The target was the bacterial integration host factor subunit alpha.

Target sequence: MALTKAEIVKNLHFNSSYSLERCAELVESVFDIVKGELAGGEPVLISGFGKWSVRNKSPRRGRDPQTGEELVLDGRRVVTFKCARKLKEVLNSES

Starting binder: SEEEAIEKAAALMKLFNKELKDDPDFDEVEEDEVDESKVPPPRRASMVKIMALLSALVAGGSGAEEFAEAVEEELRARREQQ

Modelled complex:
């Protein structure tokens, strides 16, 4: 049960007037748009199912336990997917 | 059926999470259950529309023409921002 971009493209092409090539471009564009929104810090919502949101964790000062040296822990971008309970049950049961 | 639609939505979410995990701009992808009453409102109506249409397409193939048109409109709008 692994959905792929190719399967989405085929569904779009089969059910629309768009060419296969254009459908592939559009699907890829949606993924790029979502990534770009999240990289810019904007949440992305799928109404009724869930939401991706982003936290940018700032660089922080830490200490190397071996040397005792102060070091800067790199900042990082964490994406949280939060979903409706019913969907989460399906997600957890498919491992 | 409704169960089938939920399964397809879950598969779509897994696909997006895989894309995000493979993207070097994102270090971690977490999954959590959340009370939807605490979810902030979306800021982009066009993205809400696109994602709803994508979900419907994946679930049953409906709204394919509308999905394609919504994505094209968003791409056009982004170019006009230049």
């Amino acid at each position: 049960m692994a959905l792929t971009k190719a399967e989405i493209v085929k569904n779009l092409h089969f059910n629309s007037s768009y060419s296969l090539e254009r459908c592939a471009e559009l699907v890829e564009s949606v993924f790029d748009i979502v990534k770009g929104e999240l990289a810019g810090g904007e949440p992305v919502l799928i109404s009724g199912f869930g939401k991706w949101s982003v936290r940018n964790k700032s660089p922080r000062r830490g200490r190397d336990p071996q040397t005792g040296e102060e070091l800067v822990l790199d900042g990082r971008r964490v994406v949280t997917f939060k979903c409706a309970r019913k969907l989460k049950e399906v997600l957890n049961s498919e491992s | 059926s409704e169960e089938e639609a939920i399964e397809k939505a879950a598969a779509l979410m897994k696909l997006f999470n895989k894309e995000l995990k493979d993207d070097p701009d994102f270090d971690e992808v977490e999954e959590d259950e959340v009370d939807e009453s605490k979810v902030p409102p979306p800021r982009r109506a066009s993205m809400v529309k696109i994602m709803a249409l994508l979900s419907a397409l994946v679930a049953g193939g409906s709204g394919a023409e509308e999905f394609a048109e919504a994505v094209e409109e968003e791409l056009r709008a982004r170019r006009e921002q230049q």

Every structure and outcome described here was computed by a structural model, and none has been verified by measurement.

## Trial 1

We began with two binder mutations, Ala5 to Arg in the first helix and Asp25 to Leu in the following loop. Ala5 had no steady partner, and Asp25 only grazed the target's Arg77.

The pair was predicted to stabilize the complex and became the running best. Neither new residue made more contact than its predecessor, so the gain had no direct explanation.

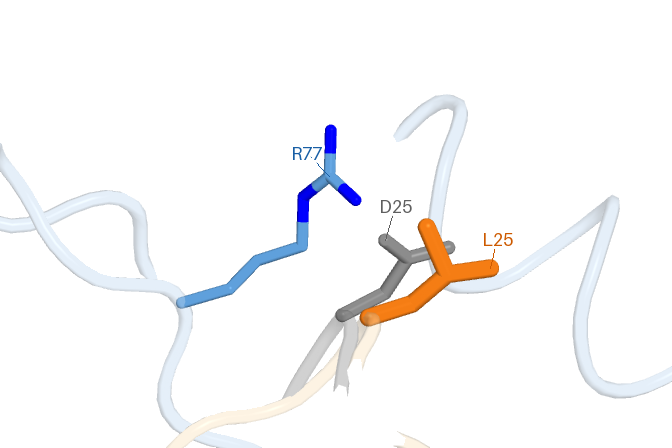
Asp25 to Leu beside target Arg77, with the old side chain in gray, the new one in orange and the target in blue. The close-ups each come from a single predicted structure, whose polar contacts are dashed; the text follows the consensus of the predictions, so the two can differ.

## Trial 2

Next came Lys14 to Arg, Phe16 to Leu, Asp23 to Ser and Glu31 to Val. On the target, Lys14 had touched Leu91, and Phe16 had touched Phe31, Val34 and Trp52. Asp23 and Glu31 formed salt bridges with target Lys35 and Lys88, respectively.

Predicted affinity rose, and all four were carried forward. Both bridges vanished, but Arg14 hydrogen-bonded to the target's Val90 backbone and Val31 reached its Leu91. These gains may have outweighed the exposed ion pairs, which water weakens.

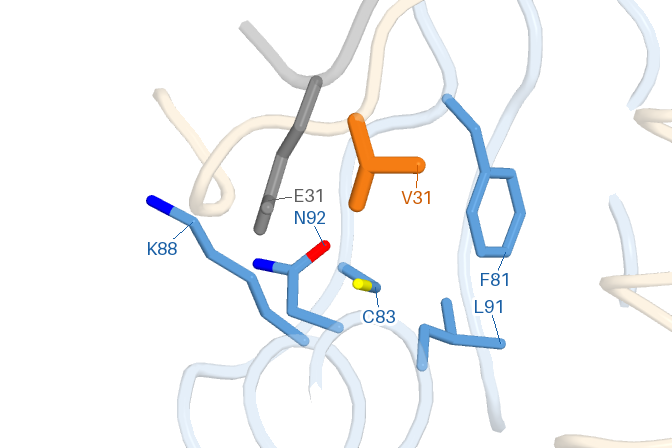
Glu31 to Val, with target Phe81, Lys88 and Leu91.

## Trial 3

Glu65 to Asp shortened a third-helix residue that hydrogen-bonded to target Ser17 and leaned on Tyr18.

The change was predicted to be neutral and was not kept. Asp65 exchanged Tyr18 for Ser16 but preserved the bonds to Ser17, which probably made the two acids equivalent.

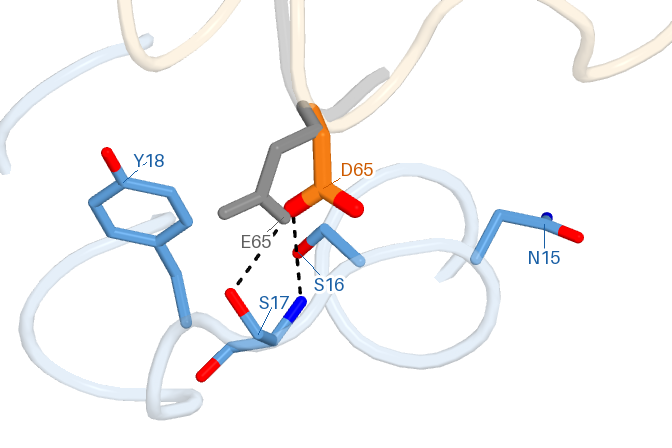
Glu65 to Asp, with target Ser16, Ser17 and Tyr18.

## Trial 4

This trial combined Glu2 to Gln, Leu12 to Ile, Leu20 to Thr and Glu72 to Ala. Glu2 had no partner. Leu12 met the target's Leu3, Leu20 its Lys35, Leu38 and Trp52, and Glu72 its Tyr18, Arg22 and Leu26.

Predicted affinity fell sharply. Thr20 touched only target Val79, while Ile12 and Ala72 hardly reached their partners. Loosening three separate patches plausibly explained the loss.

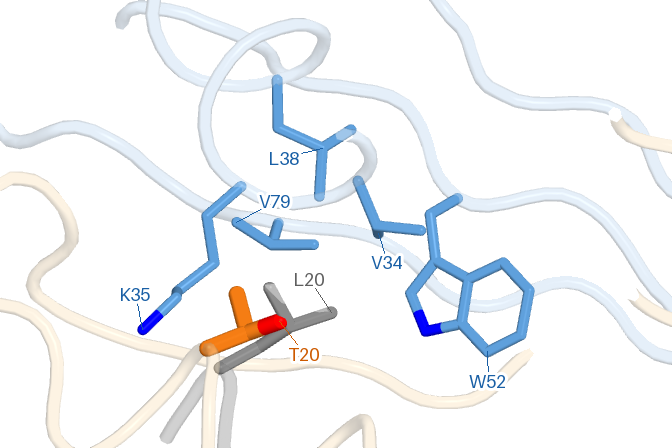
Leu20 to Thr, with target Lys35, Leu38, Trp52 and Val79.

## Trial 5

Here the mutations were Met13 to Leu, Glu33 to Lys, Pro42 to Ser and Met51 to Tyr. Both methionines sat among hydrophobic target residues, Met13 against Ile46, Trp52, Phe81 and Leu91, and Met51 against Val34, Val44 and Ile46. Glu33 paired with target Arg85, and Pro42 touched Leu45.

The set was predicted to be deleterious. Leu13 shifted within its pocket and Tyr51 kept the same neighbors, but Lys33 and Ser42 lost their partners. Those losses, or a poorer fit in either pocket, could have been responsible.

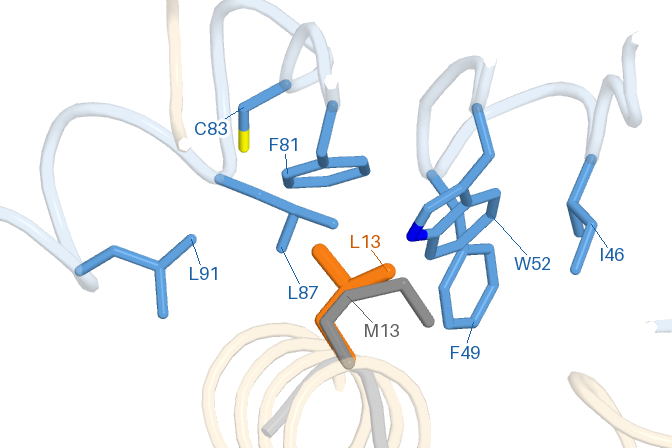
Met13 to Leu, with target Ile46, Phe49, Trp52, Phe81, Leu87 and Leu91.

## Trial 6

Arg14 to Glu was tried with Asp27 to Ser. Arg14 contacted target Val90, Leu91 and Glu94, while Asp27 lay along Arg76 and bonded to the Arg77 backbone.

The mutations were predicted to destabilize the complex. Ser27 preserved those contacts, whereas Glu14 held none. The likelier culprit was therefore the charge reversal near the target's acidic Glu94.

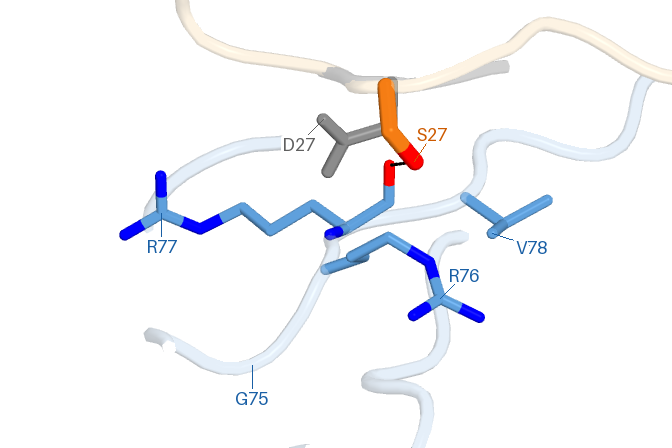
Asp27 to Ser, with target Arg76 and Arg77.

## Trial 7

In the third helix came Phe67 to Met and Glu72 to Asp. Phe67 spanned target Leu12 and Val30; Glu72 rested on Tyr18 and Leu26 and paired with Arg22.

A large drop in predicted affinity followed. Met67 let go of target Leu12, and Asp72 retained only its salt bridge, suggesting that charge pairing could not replace packing here.

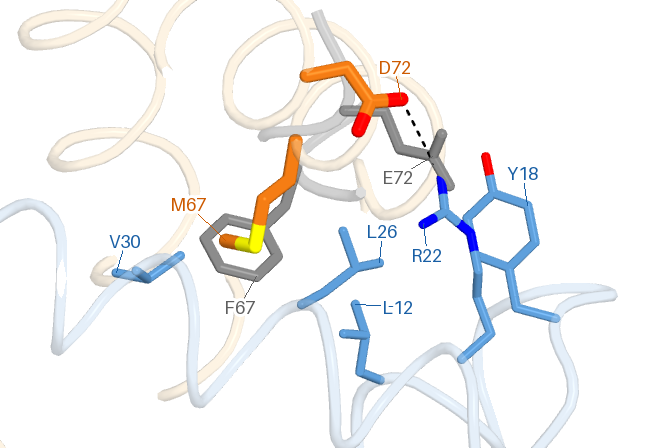
Phe67 to Met and Glu72 to Asp, with target Leu12, Tyr18, Arg22, Leu26 and Val30.

## Trial 8

We then had Glu28 to Pro, Asp35 to Leu, Ala64 to Gly and Glu65 to Asp. Glu28, in the binder's strand, paired with target Arg76 and made backbone bonds to Arg77 and Val79. Asp35 was free, Ala64 touched target Leu12 and Asn15, and Glu65 bonded to Ser17.

The combination was predicted to be deleterious. Pro28 lost the strand bonds, as might be expected without an amide hydrogen, and Gly64 made little contact. Both were stronger suspects than Asp65, which had been neutral alone.

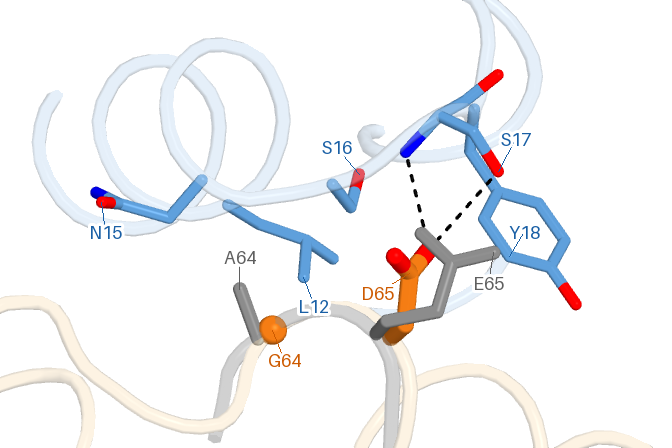
Ala64 to Gly and Glu65 to Asp, with target Leu12, Asn15, Ser16 and Ser17.

## Trial 9

This trial brought Ala11 to Ile, Pro41 to Asp, Arg44 to Glu and Glu69 to Asp. Ala11 touched target Leu3, Pro41 had no partner, and Arg44 and Glu69 merely brushed target Glu37 and Tyr18, respectively.

Together they were predicted to destabilize the complex severely. Ile11 still met Leu3, and Glu44 found target Leu45. The contacts did not explain so large a loss, though added negative charge near the target's Glu37 may have contributed.

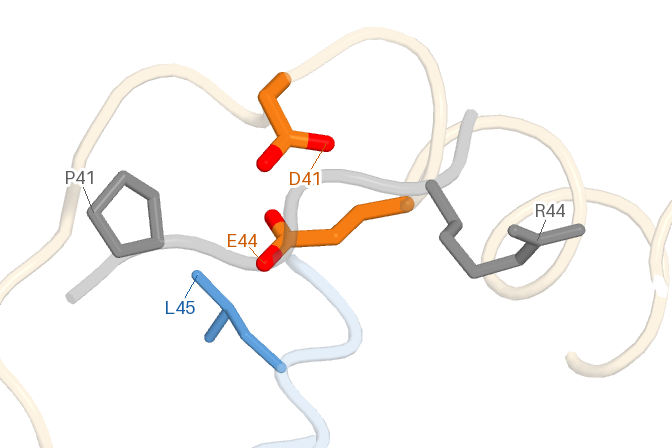
Arg44 to Glu and Pro41 to Asp near target Leu45, with the old binder overlaid on the new pose.

## Trial 10

Next were Glu19 to Gln, Ser23 to Arg, Leu25 to Ile and Arg43 to Glu. Glu19 formed salt bridges with target Lys5 and Lys35, Ser23 and Leu25 also touched Lys35, and Arg43 grazed Glu42.

Predicted affinity fell. Gln19 lost both bridges, and Arg23, although paired with the target's Glu28, put positive charge beside Lys35. These lysines probably preferred an acidic neighbor.

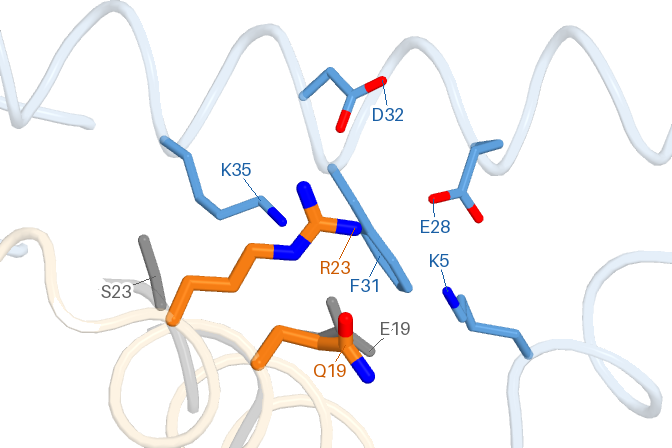
Glu19 to Gln and Ser23 to Arg, with target Lys5, Glu28, Phe31 and Lys35.

## Trial 11

Asp27 to Tyr came with Leu75 to Ala. Asp27 ran beside target Arg76 and Arg77, and Leu75 rested on Ser29.

The pair was predicted to be deleterious. Tyr27 kept the bond between backbones but lost the side-chain bond to Arg77, and Ala75 no longer reached Ser29. Lost packing at the end of the third helix was one possible cause.

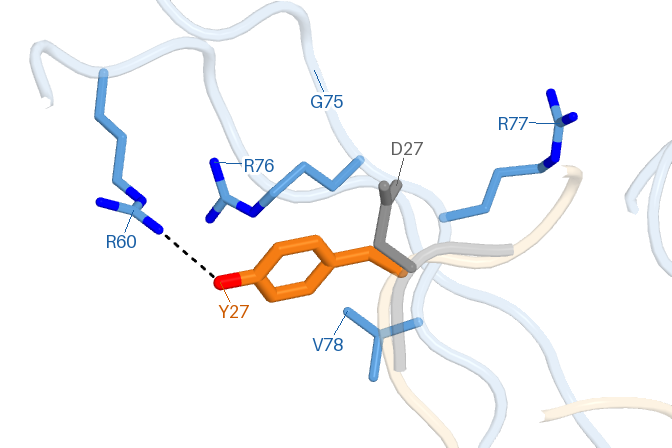
Asp27 to Tyr, with target Arg76 and Arg77.

## Trial 12

Glu65 to Asn removed the charge from the residue facing target Ser17 and Tyr18.

Predicted affinity stayed about level, and the running best stood. Like aspartate, Asn65 bonded to Ser17 and touched Ser16, so this site apparently needed hydrogen bonding more than charge.

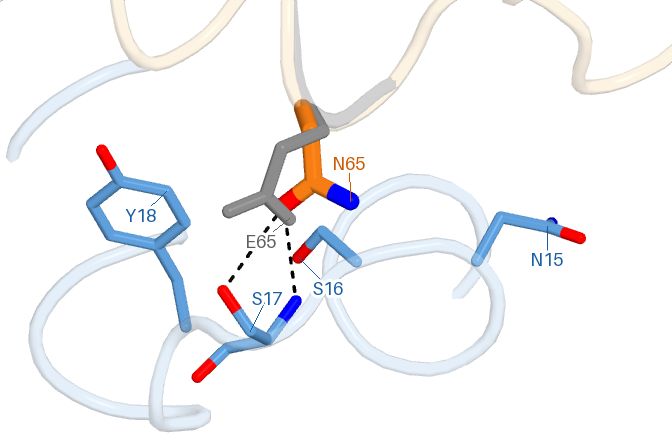
Glu65 to Asn, with target Ser16, Ser17 and Tyr18.

## Trial 13

The mutations were Leu15 to Met, Glu19 to Trp, Glu33 to Tyr and Glu69 to Arg. Leu15 touched target Leu3, Thr4, Lys5 and Phe31. Glu19 paired with the target's Lys5 and Lys35, Glu33 paired with its Arg85, and Glu69 skimmed its Tyr18.

They were predicted to destabilize the complex. Both aromatic residues made contact, with Trp19 on target Phe31 and Lys35 and Tyr33 on Ala84 and Arg85, but this seemingly did not repay the lost salt bridges.

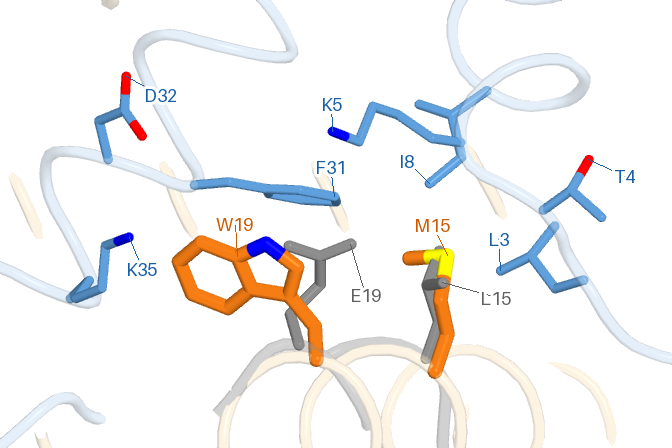
Leu15 to Met and Glu19 to Trp, with target Leu3, Lys5, Ile8, Phe31 and Lys35.

## Trial 14

Here we had Asp32 to Val, Val34 to Ala, Met47 to Val and Glu65 to Asp. Asp32 and Val34 made backbone bonds along the target's Phe81 to Cys83 stretch, and Asp32 also paired with Lys82. Met47 touched target Ile33, and Glu65 bonded to Ser17.

This set was predicted to be beneficial and became the running best. The backbone bonds survived, Val32 lay against target Thr80 and Lys82, and Val47 added contact with Glu37. Valine's preference for strands may have helped at position 32, though no trial isolated it.

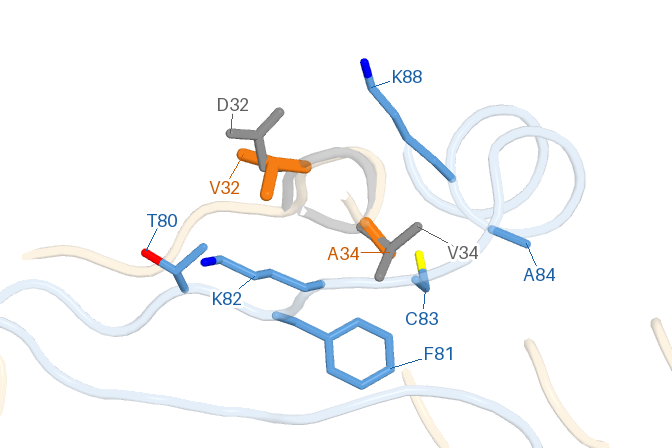
Asp32 to Val and Val34 to Ala, with target Thr80, Phe81, Lys82 and Cys83.

## Trial 15

Asp27 to Tyr returned, now with Val58 to Ser. Asp27 had a salt bridge and hydrogen bonds to target Arg77, while Val58 touched Leu3 and Ile8.

The result was predicted to be neutral, and neither mutation was kept. Tyr27 held the backbone pairing, and Ser58 made only faint contact. Both side chains seemed dispensable, which cast more suspicion on Leu75 to Ala in trial 11.

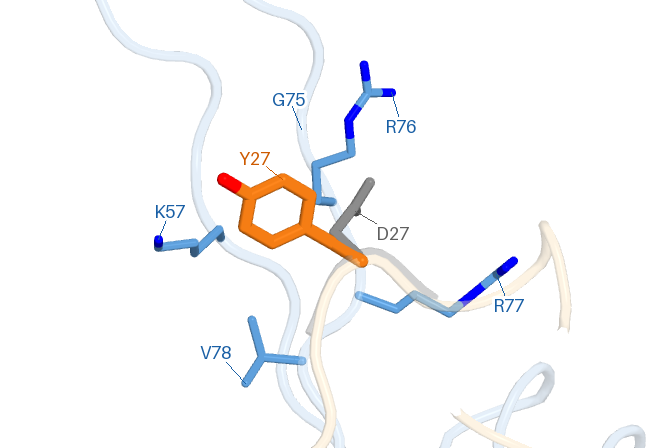
Asp27 to Tyr, with target Lys57, Arg76 and Arg77.

## Trial 16

This trial joined Leu15 to Phe, Phe26 to Tyr, Glu33 to Arg and Leu57 to Pro. Leu15 lay by the target's Leu3 and Phe31, Phe26 by its Leu38, Ala39 and Val79, Glu33 by its Arg85, and Leu57 by its Asn11 and Leu12.

Predicted affinity dropped steeply. Tyr26 gained hydrogen bonds to the target backbone, but Phe15 lost Leu3 and Arg33 faced a like charge. Proline may also have distorted the second helix.

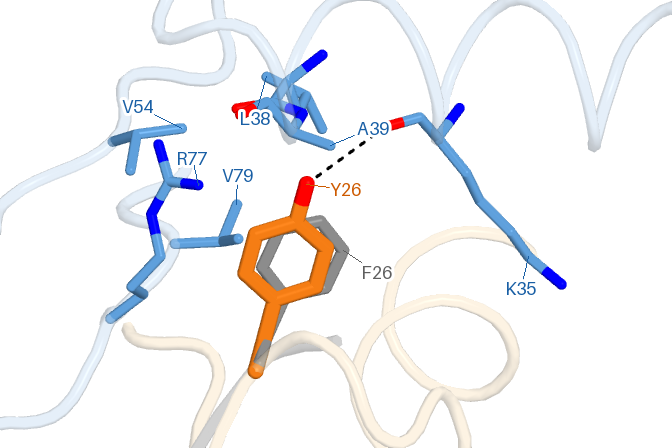
Phe26 to Tyr, with target Leu38, Ala39, Arg77 and Val79.

## Trial 17

Leu16 to Glu was paired with Ala68 to Arg. Leu16 nestled against target Phe31 and Trp52, and Ala68 against Tyr18.

The two were predicted to be strongly deleterious. Arg68 hydrogen-bonded to Tyr18, while Glu16 sat among target Phe31, Val34 and Trp52. Burying a carboxylate in such hydrophobic surroundings was the likely cost.

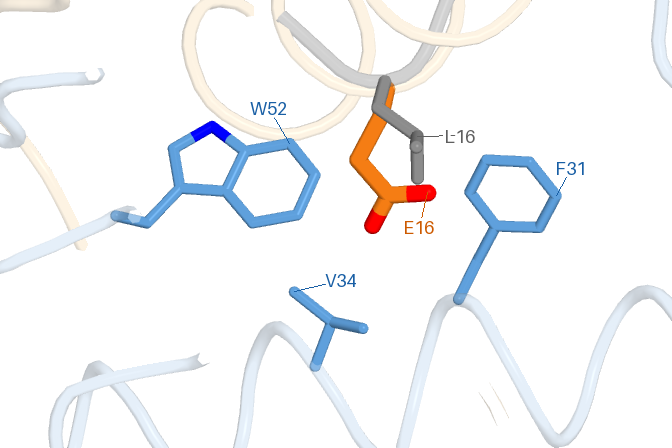
Leu16 to Glu, with target Phe31, Val34 and Trp52.

## Trial 18

Asp27 to Phe and Glu72 to Arg replaced two acids, which paired with target Arg77 and Arg22, respectively.

Predicted affinity was essentially unchanged, so the running best remained. Phe27 kept the backbone pairing, and Arg72 bonded to and lay against target Tyr18 despite nearby Arg22. Since Ala72 and Asp72 had both lost Tyr18, reach perhaps mattered more than charge at that position.

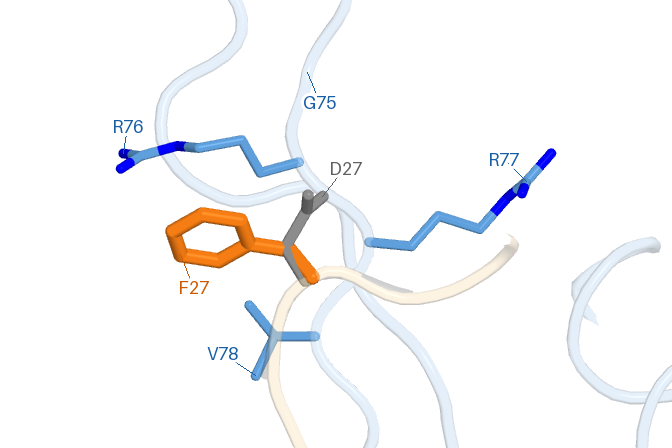
Asp27 to Phe, with target Arg76 and Arg77.

## Trial 19

Met13 to Ala trimmed a side chain lodged among target Ile46, Trp52, Phe81 and Leu91.

This single mutation was predicted to stabilize the complex and was kept. Ala13 touched target Phe49, Phe81 and Leu91, while the binder's Ile6 and Ala9 gained contacts with the target's last helix. A smaller residue may have let the first helix settle more snugly, something the leucine in trial 5 would not have offered.

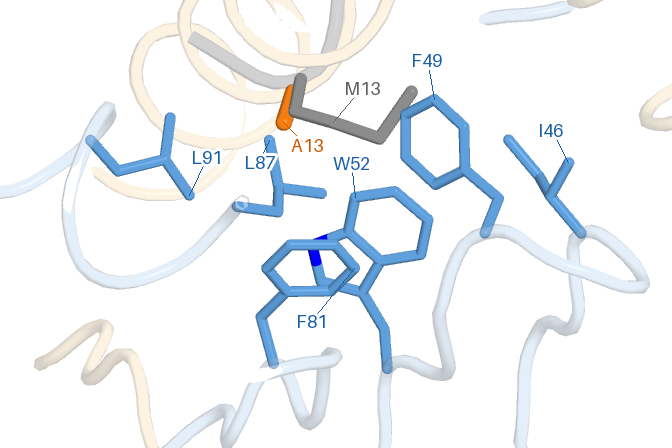
Met13 to Ala, with target Ile46, Phe49, Trp52, Phe81 and Leu91.

## What the target wants

The overall best design carried the mutations from trials 1, 2, 14 and 19, and its predicted affinity was far above that of the start.

Final binder: SEEERIEKAAALARLLNKELKDSPLFDEVEVVEADESKVPPPRRASVVKIMALLSALVAGGSGADEFAEAVEEELRARREQQ

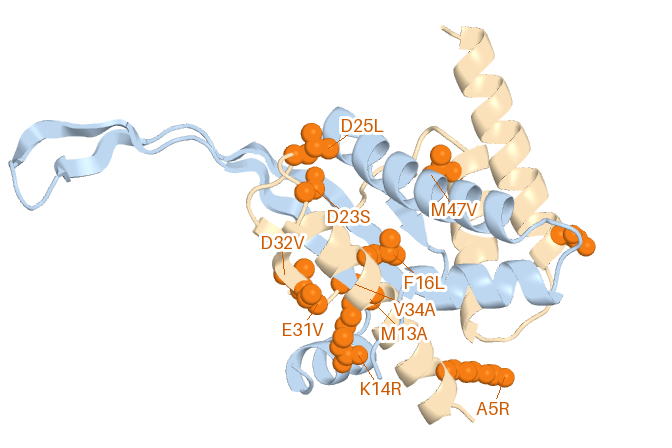
The final complex, with the target in pale blue, the binder in pale orange and the mutated side chains as orange spheres.

The predictions favored a first helix with a nonpolar face: small Ala13 against target Phe49 and Phe81, and leucines at 15, 16 and 20 over the target's Phe31, Leu38 and Trp52. At its edges they favored Arg14 by the target's last helix and an acid at 19 for target Lys5 and Lys35.

Along the strand, they favored unbroken backbone pairing with target Arg77 through Cys83, valines at 31 and 32, and an acid at 33 facing target Arg85. Position 27 tolerated aromatic side chains. In the third helix, the preference was for Phe67 and Leu75, a hydrogen-bonding residue at 65 for target Ser17, and a long side chain at 72 to reach target Tyr18.

The features to avoid, inferred mostly from grouped mutations, were buried charge at 16, positive charge at 23 or 33, proline at 28 or 57, and shortened side chains at 20, 72 or 75.